# A nanobody against the exodeoxyribonuclease 7 small subunit from Alphaproteobacteria

Target sequence: MTDLGTIEEMSFEQAMAELEKTVNRLESGDTPLDESIRLFEYGSRLKKRCEFTLKAAQEKIEKITLDANGVPEGVEEAPF

Starting nanobody, numbered sequentially: QVQLQESGGGLVQAGGSLRLSCAASGGTDYIFNMAWFRQAPGKAREFAAGIIVASGFTDYEDSVKGRFTISRDNAKNTMYLQMNSLKPEDTAVYYCAASGLPLLGSWGDEDEFDYWGKGTQVTVSS

All structures and changes in binding described here are computed, not measured.

## 1. Leu103Met

The first mutant, Leu103Met, is predicted to bind about as tightly as the starting design, which is retained. In CDR3, Leu103 packs against target Asp3 and hydrogen-bonds to it through the backbone, whereas methionine only grazes target Thr2. The Asp3 contacts therefore appear dispensable.

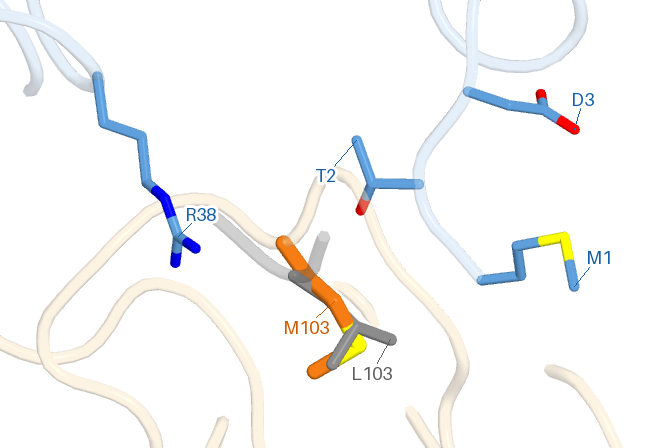
Leu103Met near target Thr2, Asp3 and Arg38, with the old side chain gray, the new one orange and target residues blue. In every panel, a dashed line is a polar contact in that particular model; some don't hold up in repeat predictions, and the text doesn't count them.

## 2. Pro102Phe

Pro102Phe brings a large decline in predicted affinity and is discarded. This CDR3 proline rests against target Asp3, Leu39 and Tyr42, and its backbone hydrogen-bonds to Arg38. The mutant cannot be placed reliably on the target, perhaps because phenylalanine removes the ring that constrains the loop.

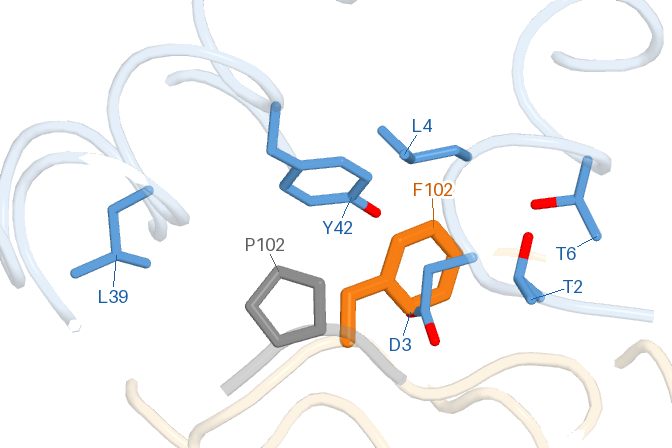
Pro102Phe laid onto the earlier design's pose, near target Asp3, Leu39 and Tyr42.

## 3. Tyr30Glu

Tyr30Glu registers as a predicted affinity gain and becomes the best design so far. In CDR1, tyrosine packs against target Arg25, while glutamate only brushes Lys21 and Arg25. Its negative charge may suit these basic residues, although no salt bridge appears.

Other contacts also shift. Binder Ile52, Ala54 and Phe57 gain target Glu18, Lys21 and Glu9, respectively, while Phe57 leaves Met1 and Pro102 leaves Asp3.

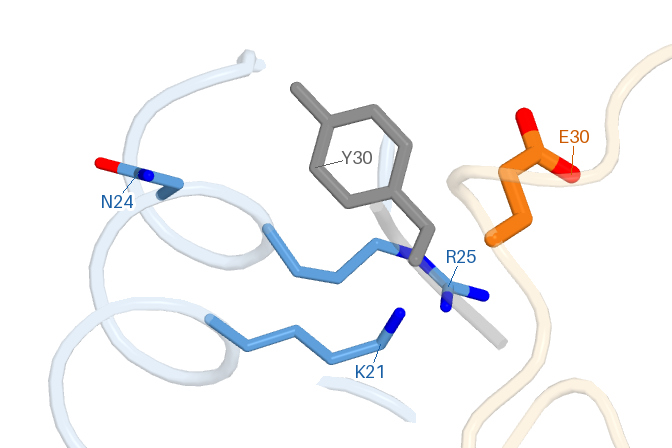
Tyr30Glu near target Lys21, Asn24 and Arg25.

## 4. Ile52Tyr/Ala54Leu/Leu103Thr

Following Ile52Tyr/Ala54Leu/Leu103Thr, modelled binding is greatly reduced, and the mutant is dropped. Beforehand, CDR2 residues Ile52 and Ala54 both contact target Glu18, Ala54 also meets Ala17 and Lys21, and Leu103 engages Asp3. No dependable pose emerges afterwards. The two larger CDR2 side chains may crowd the target helix, but no single mutation can be blamed.

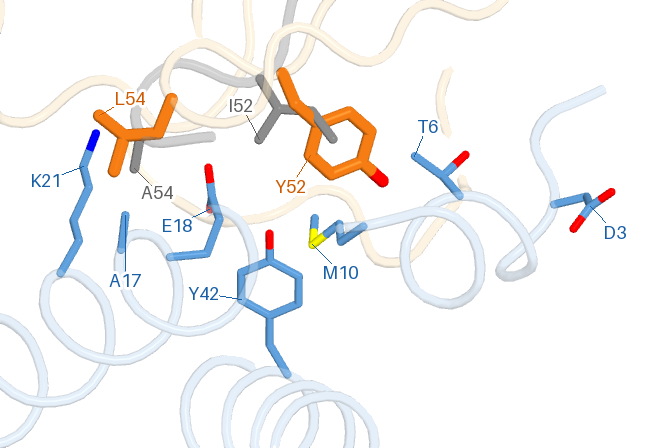
Ile52Tyr and Ala54Leu near target Ala17, Glu18 and Lys21.

## 5. Ile52Leu

With Ile52Leu, the nanobody is expected to bind much more strongly, and this becomes the best design so far. Both isomers pack against target Glu18, but binder Ser55 now makes an additional hydrogen bond to that glutamate. Moving the side-chain branch away from the backbone may let CDR2 settle more favorably against the helix.

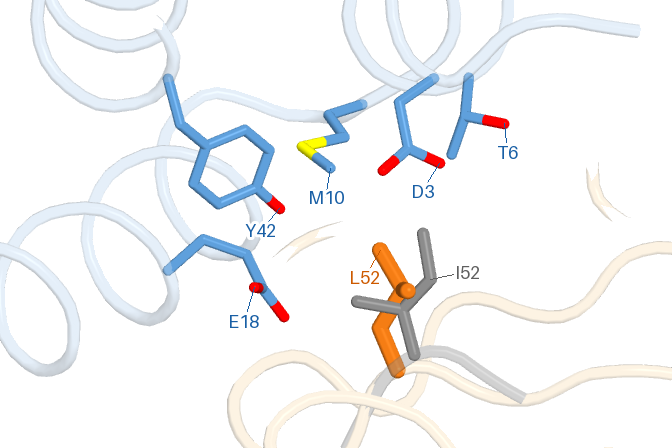
Ile52Leu near target Thr6, Met10 and Glu18.

## 6. Leu103Ile

The modelled interface of Leu103Ile is about as favorable as that of the best design so far, so leucine stays. By now Leu103 only skims target Asp3 and Arg38, and isoleucine skims Arg38 alone. As with methionine, the exchange suggests a peripheral position.

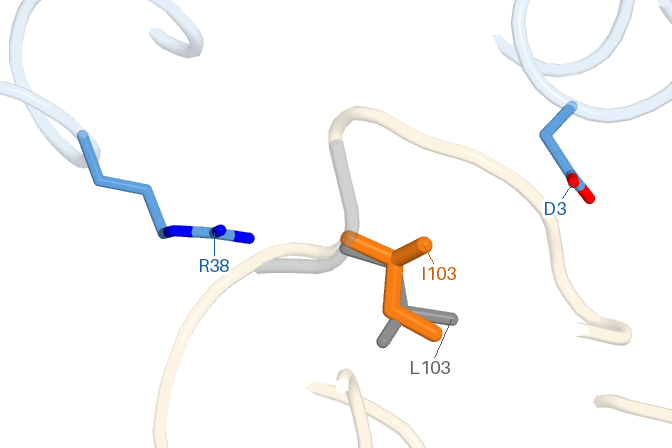
Leu103Ile near target Asp3 and Arg38.

## 7. Ser55His/Leu104Gln/Ser106Leu

Ser55His/Leu104Gln/Ser106Leu yields a far looser predicted binder and is set aside. Ser55 packs against target Gln14 and Glu18 and hydrogen-bonds to Glu18, whereas histidine lies against Thr6 and Glu9 and bonds to Glu9. In CDR3, Gln104 preserves leucine's packing on target Arg38, and Leu106 loses serine's faint touch on Met1.

Binder Phe57 regains target Met1, but Asp29, Leu52 and Ala54 lose contacts with Lys21, Glu18 and Ala17, respectively. Displacement from Glu18 is a plausible cause, although the mutations are not separated.

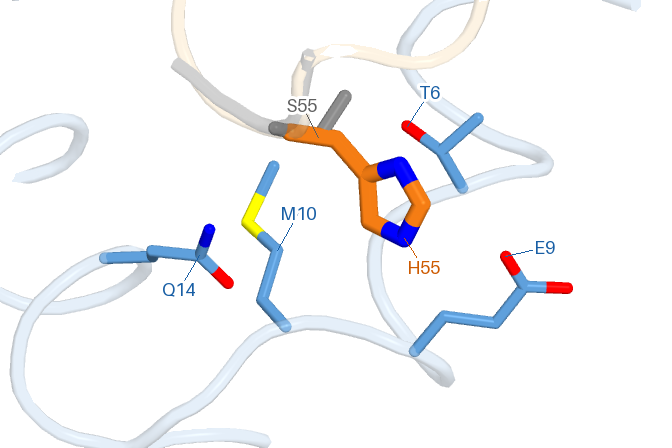
Ser55His near target Thr6, Glu9, Met10 and Gln14, with the old binder laid onto the new pose.

## 8. Asp59Ser

Asp59Ser produces no appreciable change in predicted affinity and is not kept. Either residue at this CDR2 position makes only glancing contact with target Met1 and Thr6, so the negative charge seems to matter little.

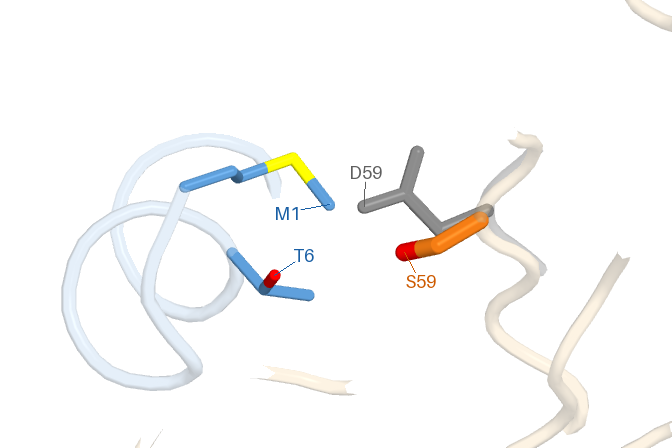
Asp59Ser near target Met1 and Thr6.

## 9. Leu101Thr

Leu101Thr registers as roughly neutral for computed affinity, and leucine is retained. In CDR3, Leu101 spans target Glu35, Arg38 and Leu39, while the smaller, more polar threonine reaches only Glu35. The extra packing apparently contributes little.

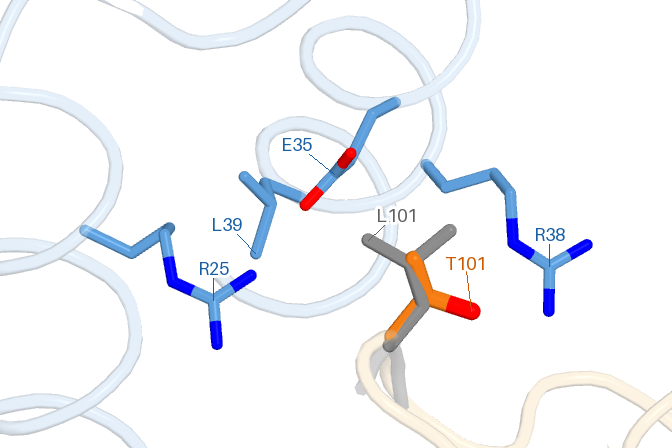
Leu101Thr near target Glu35, Arg38 and Leu39.

## 10. Asp29Glu/Phe57Val/Ser106Asp

Following Asp29Glu/Phe57Val/Ser106Asp, modelled binding is essentially unaltered, and none of the mutations is carried forward. Position 29 keeps its backbone hydrogen bond to target Lys21. Phe57 covers target Thr6, Glu9 and Met10, whereas valine packs against Gln14. Asp106 grazes target Met1, as serine does, and also Thr2. An aromatic ring at 57 seems unnecessary, unless the other changes compensate.

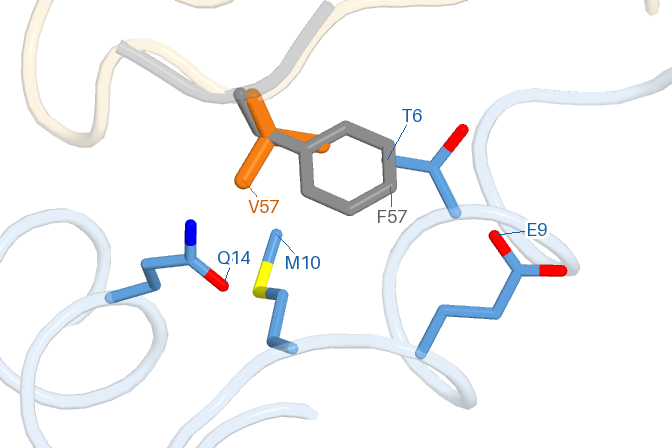
Phe57Val near target Thr6, Glu9, Met10 and Gln14.

## 11. Ser55Tyr

With Ser55Tyr, the nanobody is expected to bind much less strongly, so serine stays. Tyrosine still packs against target Gln14 but gives up serine's packing and hydrogen bonds with Glu18. Binder Asp29 and Ala54 also lose their contacts with target Lys21. Together with the histidine mutant, this suggests that a bulky ring cannot replace a small hydroxyl side chain beside Glu18.

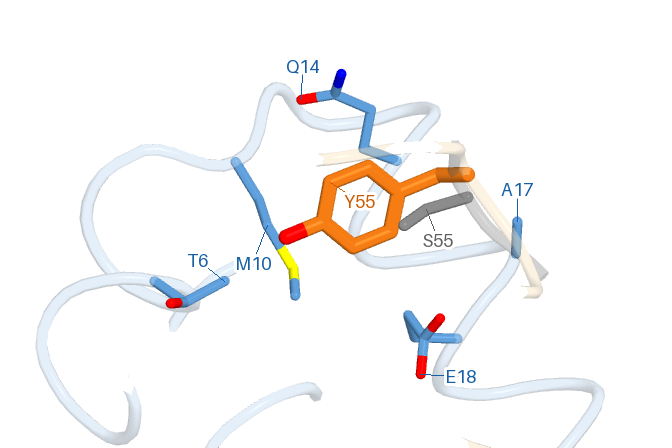
Ser55Tyr near target Gln14, Ala17 and Glu18.

## 12. Pro102Thr

The modelled interface of Pro102Thr is worse than that of the best design so far, and proline is kept. Threonine makes no lasting contact, losing proline's packing on target Leu39 and Tyr42 and its backbone bond to Arg38.

Binder Leu101 gains target Tyr42 but leaves Glu35, Gly100 loses its bond to Arg25, and Leu104 leaves Arg38. Since two very different replacements both fare worse, proline probably helps shape CDR3.

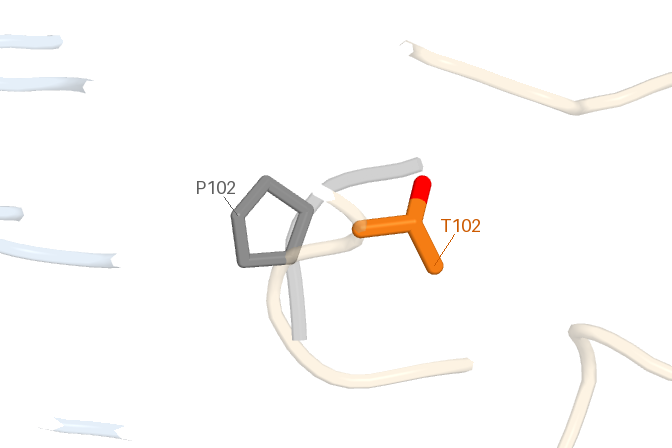
Pro102Thr, with the old binder laid onto the new pose and no target residue close enough to draw.

## 13. Phe32Ile/Phe57Glu/Glu112Asp

Phe32Ile/Phe57Glu/Glu112Asp gives a far weaker predicted binder and is rejected. Beforehand, Phe32 in CDR1 packs against target Lys21, Thr22, Arg25 and Leu39, Phe57 covers Thr6, Glu9 and Met10, and Glu112 in CDR3 forms a salt bridge with Arg38. The mutant has no trustworthy pose. Reduced packing at 32, repulsion between binder Glu57 and target Glu9, or a shorter reach at 112 could each contribute.

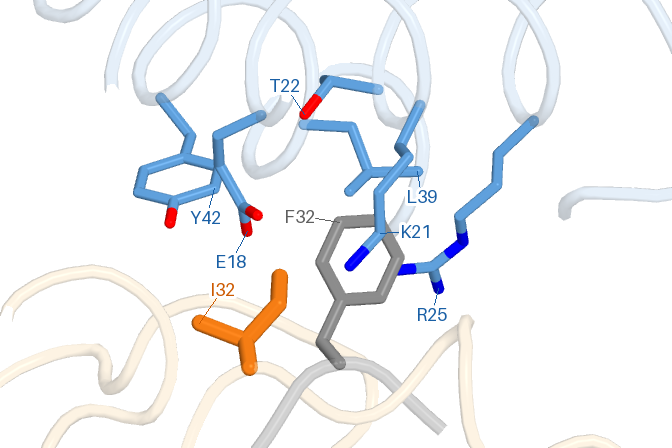
Phe32Ile near target Lys21, Thr22, Arg25 and Leu39.

## 14. Leu101Tyr

Leu101Tyr causes a decline in predicted affinity and is not adopted. Tyrosine keeps leucine's contacts with target Glu35 and Leu39, adds Arg25 and Thr31, and loses Arg38. Threonine also loses Arg38 without penalty, so the contacts alone do not explain the decline. The bulky ring may fit poorly.

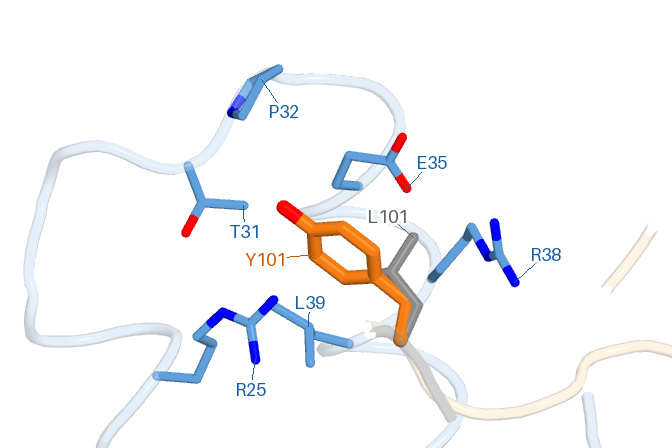
Leu101Tyr near target Arg25, Thr31, Glu35, Arg38 and Leu39.

## 15. Ile31Leu/Asn33Pro/Gly100Thr

Ile31Leu/Asn33Pro/Gly100Thr registers as a predicted affinity gain and becomes the best design so far. Position 31 in CDR1 keeps its backbone hydrogen bond to target Lys21, and position 100 in CDR3 keeps its own to Arg25. Neither asparagine nor proline at 33 steadily touches the target.

Binder Asp29 loses its bond to target Lys21, and Ala54 leaves Ala17, so the contacts do not account for the gain. Adding proline and replacing glycine might stiffen the loops, but neither change is tested alone.

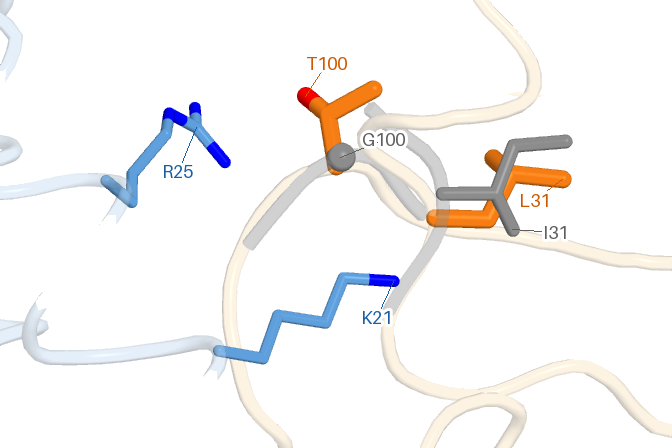
Ile31Leu and Gly100Thr near target Lys21 and Arg25.

## 16. Leu31Ile

Following the reversion Leu31Ile, modelled binding is about the same, and leucine remains. Both residues bond to target Lys21 through the backbone. The preceding gain therefore probably comes from Asn33Pro, Gly100Thr or both.

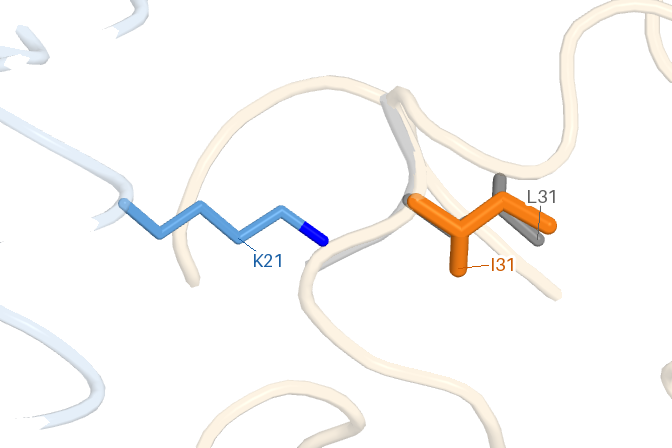
Leu31Ile near target Lys21.

## What the predictions favor

The best design overall carries Tyr30Glu/Ile31Leu/Asn33Pro/Ile52Leu/Gly100Thr. It has a confidently modelled interface and is predicted to bind far better than the starting nanobody.

Final sequence: QVQLQESGGGLVQAGGSLRLSCAASGGTDELFPMAWFRQAPGKAREFAAGILVASGFTDYEDSVKGRFTISRDNAKNTMYLQMNSLKPEDTAVYYCAASTLPLLGSWGDEDEFDYWGKGTQVTVSS

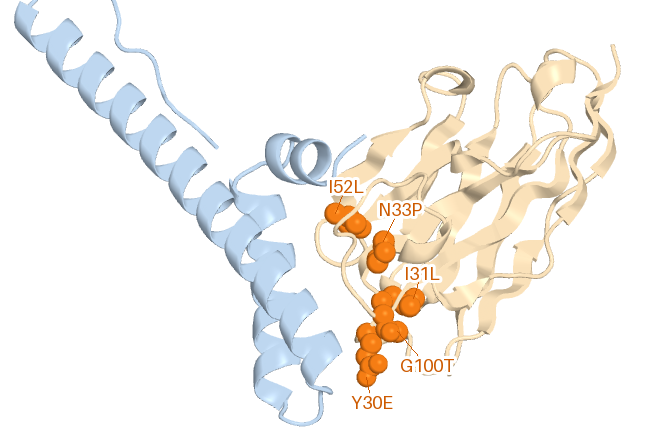
The final complex, with the target pale blue, the binder pale orange and side chains that differ from the start as orange spheres.

Around target Glu18, the predictions favor leucine at binder position 52 and a small hydrogen-bonding serine at 55, with Ala54 close against the helix. Near target Lys21 and Arg25, they favor glutamate over tyrosine at binder position 30, backbone hydrogen bonds from 31 and 100, and the pairing of Pro33 with Thr100.

Against target Leu39 and Tyr42, the favored design places binder Pro102 and Phe32, while Leu104 packs against target Arg38 and Glu112 pairs with its charge. Of these, only the proline is tested individually.

Binder positions 31, 59 and 103 tolerate the replacements tried, as does 101 with threonine. The predictions argue against bulky rings at 55 and 101 and against replacing Pro102. More tentatively, they discourage enlarging 52 and 54 together or placing an acid at 57 beside target Glu9.